Scientist: The target is Suppressor of cytokine signaling 1, from Otomorpha: MMEMNENDSLPAFPGREERSLVASATRFLGHSGFYWGPLDVDEAHARLAPLPVGTFLIRDSMQTDVFFTLSYRSVDGPTSVRILLKGCGFVLDGSKHVFPCLFELLRFYMTLPKKSLKRPYRGPAPQGLQDLCRRAVVKTYGKENLEQLPVSTVLKDFLQSYPFSI

The starting nanobody, numbered sequentially along its chain, is: QVQLQESGGGLVQAGGSLRLSCAASGSSVSDNSHGWYRQAPGKLRELVAAIRPNGITRYADSVKGRFTISRDNAKNTVYLQMNSLKAEDTAVYYCNALENRGGIMRSYWGQGTQVTVSS

This is the structural model for those sequences.
Amino acid sequence: MMEMNENDSLPAFPGREERSLVASATRFLGHSGFYWGPLDVDEAHARLAPLPVGTFLIRDSMQTDVFFTLSYRSVDGPTSVRILLKGCGFVLDGSKHVFPCLFELLRFYMTLPKKSLKRPYRGPAPQGLQDLCRRAVVKTYGKENLEQLPVSTVLKDFLQSYPFSI
Amino acid sequence: QVQLQESGGGLVQAGGSLRLSCAASGSSVSDNSHGWYRQAPGKLRELVAAIRPNGITRYADSVKGRFTISRDNAKNTVYLQMNSLKAEDTAVYYCNALENRGGIMRSYWGQGTQVTVSS
Repeated sequence: MMEMNENDSLPAFPGREERSLVASATRFLGHSGFYWGPLDVDEAHARLAPLPVGTFLIRDSMQTDVFFTLSYRSVDGPTSVRILLKGCGFVLDGSKHVFPCLFELLRFYMTLPKKSLKRPYRGPAPQGLQDLCRRAVVKTYGKENLEQLPVSTVLKDFLQSYPFSI
Repeated sequence: QVQLQESGGGLVQAGGSLRLSCAASGSSVSDNSHGWYRQAPGKLRELVAAIRPNGITRYADSVKGRFTISRDNAKNTVYLQMNSLKAEDTAVYYCNALENRGGIMRSYWGQGTQVTVSS
């Protein structure tokens, strides 16, 4: 039985739901401070090498059909793992755990007993006070409760632009 | 577990030459990407040269034509031949291995060797 299609296929476009997932994740990553864009593996690992174990960043993947790569400082040194799309969710390459949100994926690996991920790498520049406060509010109240807070619409919109504590 | 040990650093006059060695253990140098990085005081660690498993090399613009990365599989060692040395080449030089095991990429670093170029 001959299998001819894999090398003859046109490049697949991601589906509407996959494009929406990636677009949403990219918008949130833009506010995170730990999304390093086109930083390659050599540069990511050089930055992580002197940093504490558990420090991590997100960067673009250089592979077709893979949009993001997690790079982190493991006990054995800087390590990179692809973040794959499976159905309508994100999964680390080699894992069975699928998450509908990239930030839930990160929280999962930050809360495991190993604590392979501990803190994001945001570079040497100081963080803005508004960014620090937003993350603290989300940590205190939870993203599910942000819409119910007795605060202005402007402040709710600000919180919802990055509703994560990481 | 890849382990790396640099050697061959020292003091050299401008215009001179030096060869750095990086002895590897725990894997074959032909199976990994290898690189040399350098860090001067107060500066970020920067890539100098890299060699991929397939033999393709890459160099920083500041060292092209002067430095050559190579490997010796029998000795499990990576080399950096540095010619026409300049004062701005003064730095601690680190060798690096990038292992790809099942799609998981992990890097390993040596402790570094000092290169000082005097005028």

Colleague: All structures and binding changes here are computed predictions, not observations.

Scientist: The first trial makes Met105→Glu and Ser107→Thr in the binder's CDR3. Is this a gain-of-binding variant?

Colleague: No, it is predicted to lose binding. Position 105 still rests against target Val41, position 107 still engages target His45, and their backbone hydrogen bonds to target Ser80 and Pro78 survive. Glu105 even adds a salt bridge to target Arg59, so the contacts don't explain the loss.

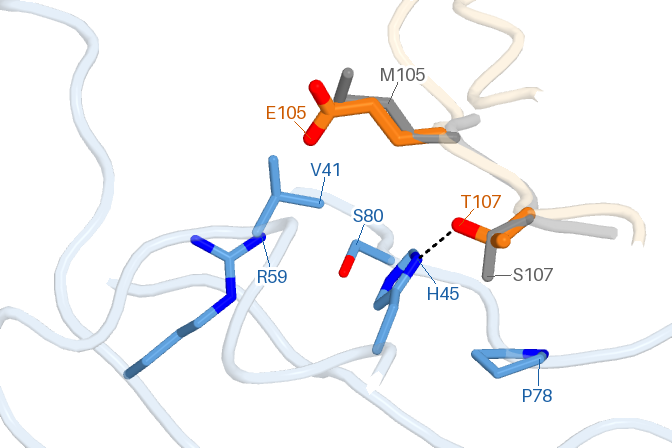
Met105→Glu and Ser107→Thr with target Val41, His45, Arg59, Pro78 and Ser80, showing old side chains in gray, new ones in orange and target residues in blue. Each close-up shows one of several predicted models, with close polar atoms joined by dashes; the discussion ignores those that don't recur across predictions.

Scientist: True or false: relative to the baseline, still the starting design, Ile104→Thr with Tyr108→Phe would favor binding.

Colleague: False; predicted binding is about the same, so neither swap is kept. Binder Ile104 packs against target Val81, whereas threonine only brushes that strand. Either ring at 108 merely grazes target Asp76. A new hydrogen bond from binder Gly102's backbone to target Arg82 may offset the lost packing.

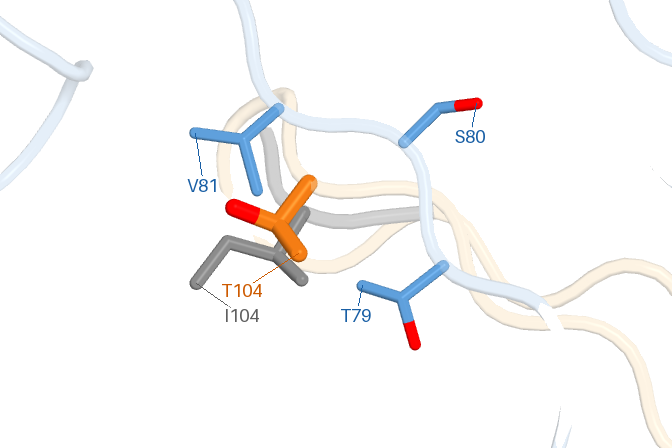
Ile104→Thr beside target Thr79, Ser80 and Val81.

Scientist: What is the impact of Leu98→Ser with Ile104→Pro?

Colleague: Predicted binding strength decreases sharply, and no reliable pose emerges. The original CDR3 side chains cover target Val41 and Val81, respectively. Serine offers little hydrophobic surface and proline restricts the backbone, so either could be responsible.

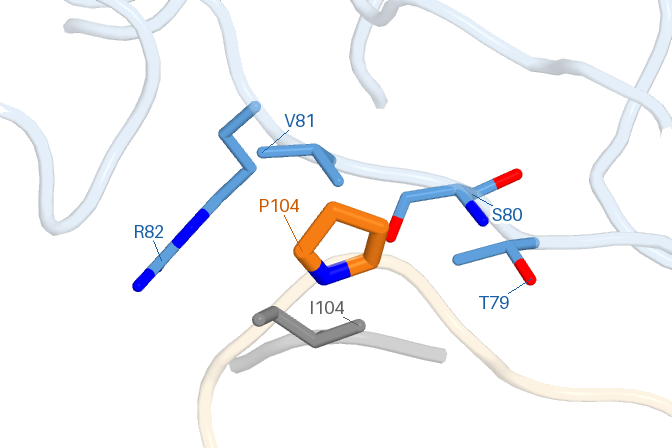
Ile104→Pro overlaid on the baseline pose, with target Thr79 through Arg82.

Scientist: Should Leu98→Tyr with Ser107→Ile count as a gain of binding?

Colleague: No, it is predicted to lose heavily, with no dependable placement. Binder Leu98 and Ser107 normally meet Val41 and His45 on a target helix. Larger side chains may crowd that surface, and isoleucine lacks serine's hydrogen-bonding hydroxyl.

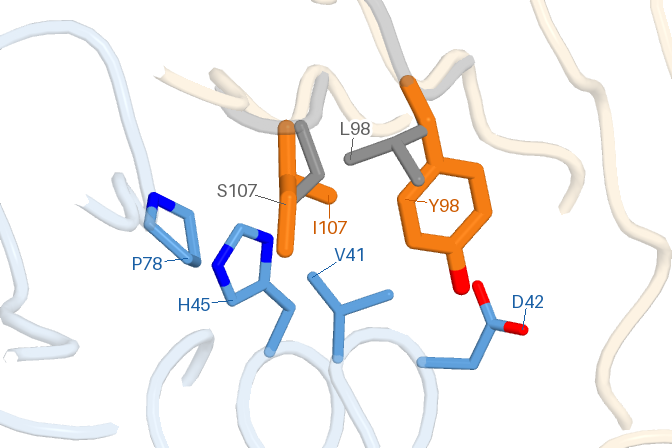
Leu98→Tyr and Ser107→Ile on the baseline pose, with target Val41, Asp42, His45 and Pro78.

Scientist: True or false: Arg58→His with Ser107→Ile would favor binding.

Colleague: False; it is expected to disfavor binding strongly, leaving the pose uncertain. Arg58, in the binder's CDR2, forms salt bridges with target Asp40 and Asp42. Histidine, shorter and mostly neutral, probably replaces it poorly, though the isoleucine could also contribute.

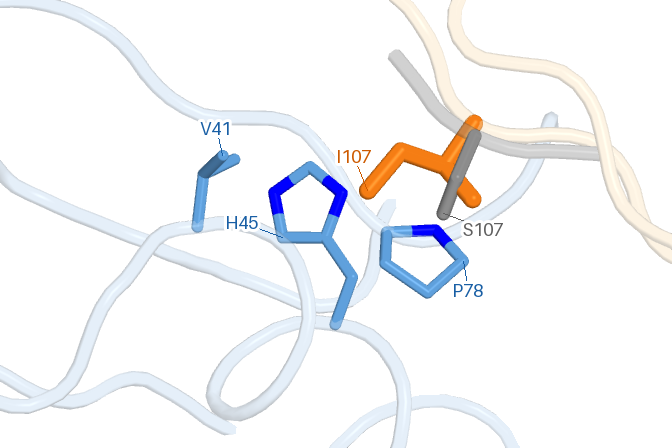
Ser107→Ile on the baseline pose, with target Val41, His45 and Pro78.

Scientist: How do Asn54→Ser and Arg58→Thr affect binding strength?

Colleague: It falls steeply in the prediction, without a settled pose. Binder Asn54, also in CDR2, has no stable target contact, so losing arginine's charge beside the two target aspartates seems the likelier cause.

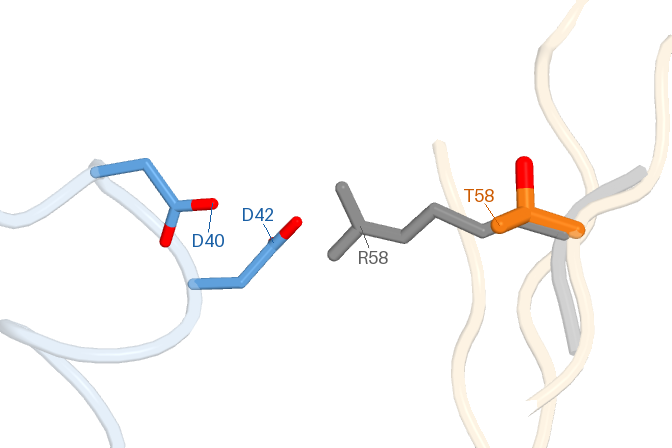
Arg58→Thr on the baseline pose, with target Asp40 and Asp42.

Scientist: Is Arg106→Ala with Tyr108→Ala a gain-of-binding variant?

Colleague: No, it shows a large predicted loss and cannot be placed reliably. Binder Arg106 lies against target Asp76, forms a salt bridge with it, and hydrogen-bonds to target Thr79. Alanine has neither that reach nor that charge. Removing the ring at 108 may matter too, despite its marginal contact.

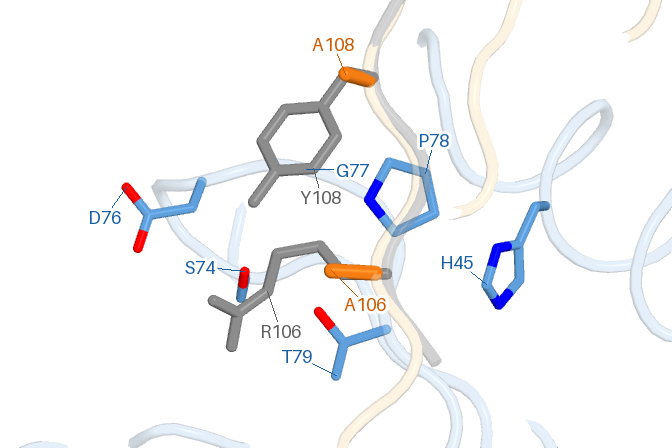
Arg106→Ala and Tyr108→Ala on the baseline pose, with target Asp76, Pro78 and Thr79.

Scientist: True or false: Arg52→Gly with Leu98→Val would favor binding.

Colleague: False; modelled binding is far weaker, and the pose is unresolved. Valine stays hydrophobic but may be too short to match leucine against target Val41. Binder Arg52 makes no lasting target contact, yet glycine there could loosen CDR2.

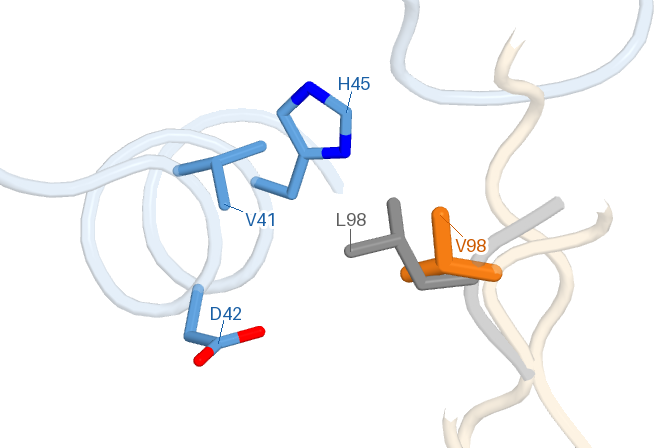
Leu98→Val on the baseline pose, with target Val41, Asp42 and His45.

Scientist: Identify the impact of Arg58→Leu with Ile104→Tyr.

Colleague: Computed binding strength decreases greatly, with no trustworthy pose. Leucine cannot reproduce arginine's salt bridges, and tyrosine may be too bulky where isoleucine meets target Val81. This trial cannot separate the two.

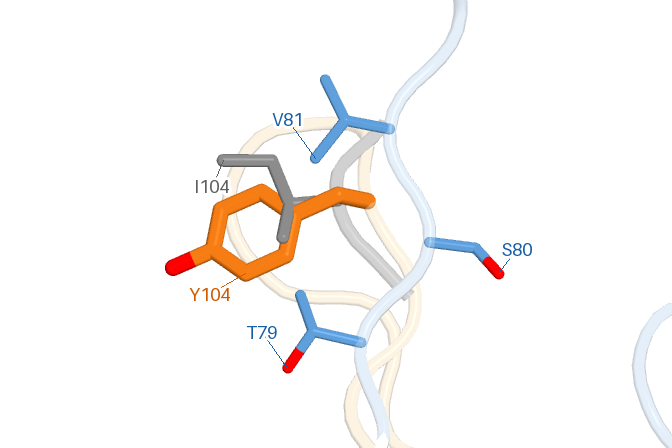
Ile104→Tyr on the baseline pose, with target Thr79, Ser80 and Val81.

Scientist: Does Arg52→Leu with Ile104→Leu gain binding?

Colleague: No, predicted binding is much weaker, and the binder sits differently. Its residue 104 leaves target Val81 for Asp131, while its residue 52, previously without a steady partner, skims target Pro38, Leu39 and Glu43. Isoleucine's shape may matter, or binder Arg52 may support the original pose indirectly.

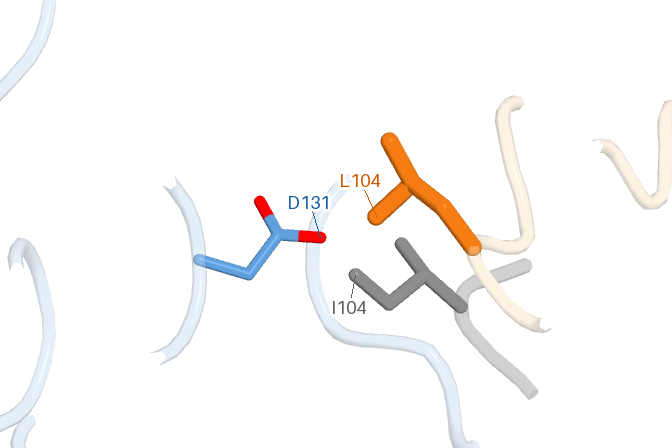
Ile104→Leu near target Asp131, with the old binder overlaid on the new pose.

Scientist: True or false: Arg106→Ser with Tyr108→Phe would favor binding.

Colleague: False; it is predicted to disfavor binding strongly, with no clear placement. Phenylalanine at 108 also appears in the neutral trial, so suspicion falls on losing arginine's contacts with target Asp76 and Thr79.

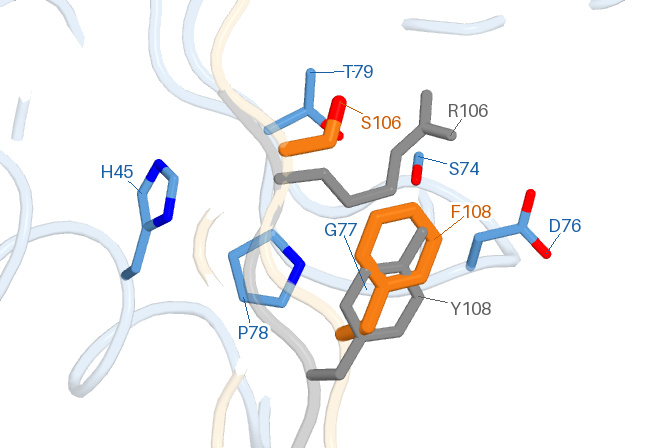
Arg106→Ser and Tyr108→Phe with target Asp76, Pro78 and Thr79.

Scientist: What do Asn32→Tyr and Met105→Tyr do to binding strength?

Colleague: Predicted strength increases, and both swaps enter the baseline. Binder Tyr105 keeps methionine's packing against target Val41 and the backbone bond to target Ser80, while binder framework Trp109 gains contact with target Pro78. Position 32, in CDR1, has no steady target contact before or after. An aromatic ring plausibly suits the valine's hydrophobic surface, but neither swap is tested alone.

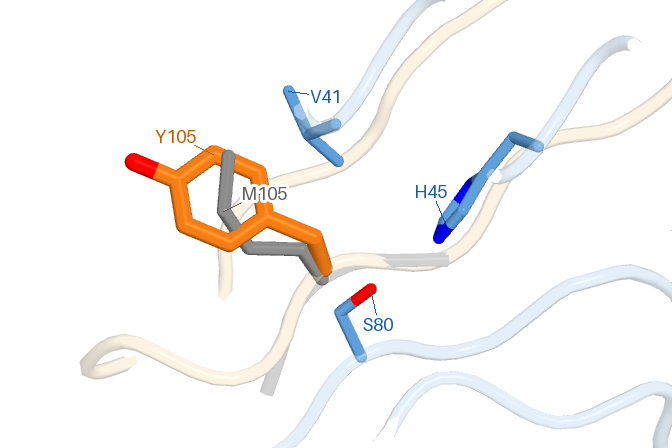
Met105→Tyr with target Val41, His45 and Ser80.

Scientist: Against this baseline, is Arg58→Asn with Arg106→Tyr a gain of binding?

Colleague: No, a large loss is predicted, and the pose becomes uncertain. Binder Arg58 only grazes target Asp42 in this baseline, but binder Arg106 retains its salt bridge to target Asp76. Both replacements are neutral, probably a poorer match for these acidic sites.

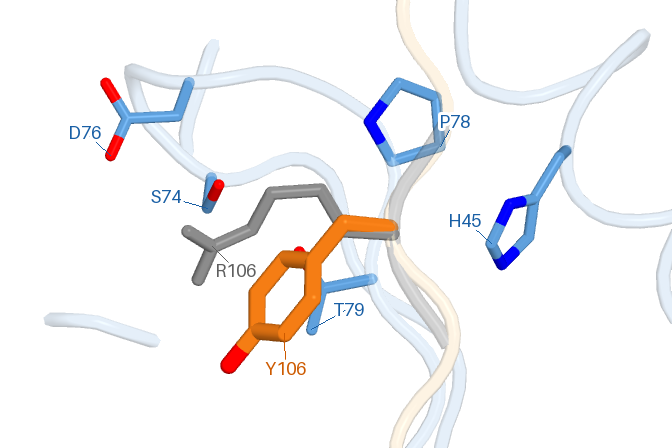
Arg106→Tyr on the baseline pose, with target Asp76, Pro78 and Thr79.

Scientist: True or false: Gly102→Leu with Tyr108→Pro would favor binding.

Colleague: False; computed binding drops sharply, without a reliable pose. Binder Gly102 only brushes target Arg82 and Asp93, as binder Tyr108 does target Asp76, so contacts explain little. Removing flexible glycine or introducing rigid proline may distort CDR3.

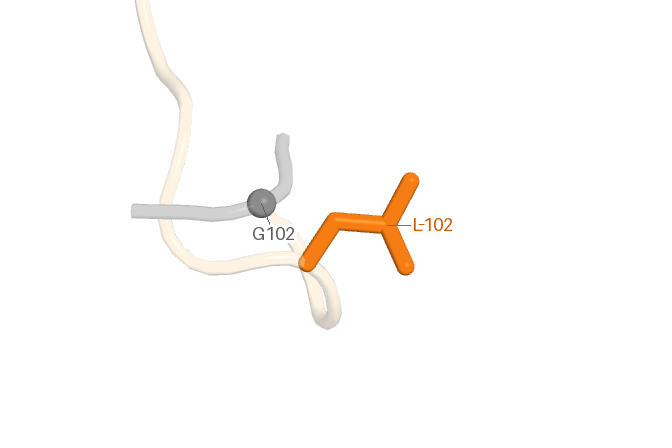
Gly102→Leu on the baseline pose, with no target residue close enough to draw.

Scientist: What is the impact of Tyr105→Asn with Ser107→Arg?

Colleague: Expected binding strength decreases greatly, and no convincing pose remains. Small, polar asparagine probably covers target Val41 less well than tyrosine, while arginine may not fit where serine hydrogen-bonds to target His45.

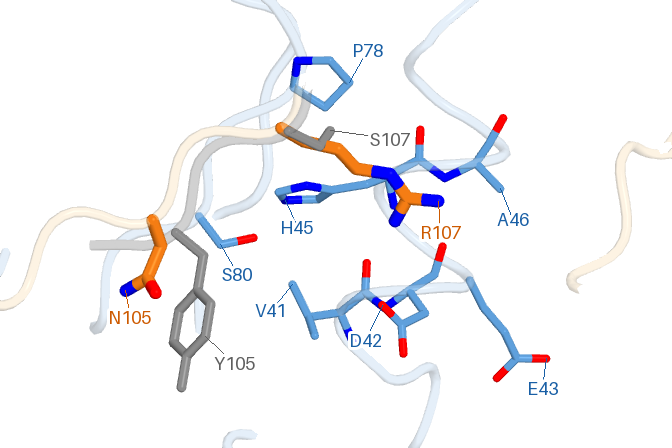
Tyr105→Asn and Ser107→Arg on the baseline pose, with target Val41, His45, Pro78 and Ser80.

Scientist: Should Leu98→Tyr with Ile104→His be considered a gain of binding?

Colleague: No, it loses heavily in the prediction, with its placement unresolved. Both swaps put rings bearing polar groups where aliphatic side chains meet target Val41 and Val81, which may spoil the fit.

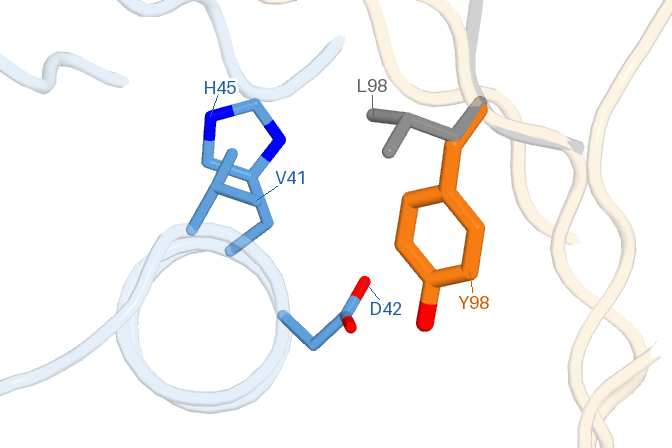
Leu98→Tyr on the baseline pose, with target Val41, Asp42 and His45.

Scientist: True or false: Pro53→Leu with Ile56→Ser would favor binding.

Colleague: True; predicted binding improves, and both swaps join the baseline. Neither CDR2 position contacts the target steadily before or after, so direct contacts don't explain it. Nearby binder Arg58 again forms a salt bridge with target Asp42, perhaps reflecting an adjusted loop.

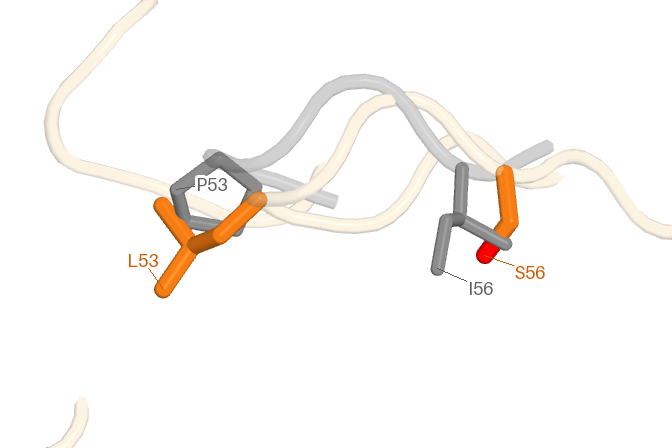
Pro53→Leu and Ile56→Ser, with no target residue close enough to draw.

Scientist: Which design is best overall?

Colleague: The one carrying Asn32→Tyr, Pro53→Leu, Ile56→Ser and Met105→Tyr, predicted to bind far better than the start, with a confidently modelled interface: QVQLQESGGGLVQAGGSLRLSCAASGSSVSDYSHGWYRQAPGKLRELVAAIRLNGSTRYADSVKGRFTISRDNAKNTVYLQMNSLKAEDTAVYYCNALENRGGIYRSYWGQGTQVTVSS

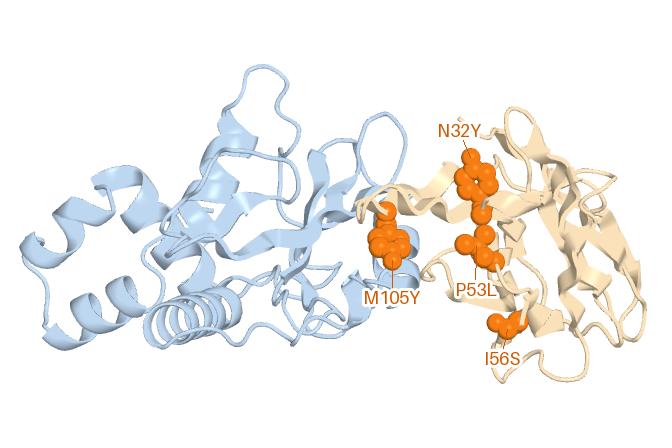
The whole final complex, with the target pale blue, the binder pale orange and side chains that differ from the start as orange spheres.

Scientist: What does this target want from a binder?

Colleague: The predictions favor a CDR3 whose backbone pairs with target Pro78 and Ser80 while its side chains cover two valines: binder Leu98 and Tyr105 on target Val41, and binder Ile104 on target Val81. They favor a small hydroxyl side chain, binder Ser107, against target His45. The binder's framework helps too, with Tyr37, Arg45 and Trp109 against target Ala46, and the tryptophan also reaching target Ala49 and Pro78.

They also favor keeping binder Arg58 for target Asp42, and binder Arg106, although the latter ends with its hydrogen bond to target Thr79 and without its earlier salt bridge.

They disfavor variants that replace those arginines or binder Arg52, resize binder Leu98, enlarge binder Ser107, put glutamate or asparagine at 105, or introduce proline into CDR3. At 104, threonine is the only replacement tried that appears tolerated. Because the swaps all come in pairs, these single-position preferences remain inferences.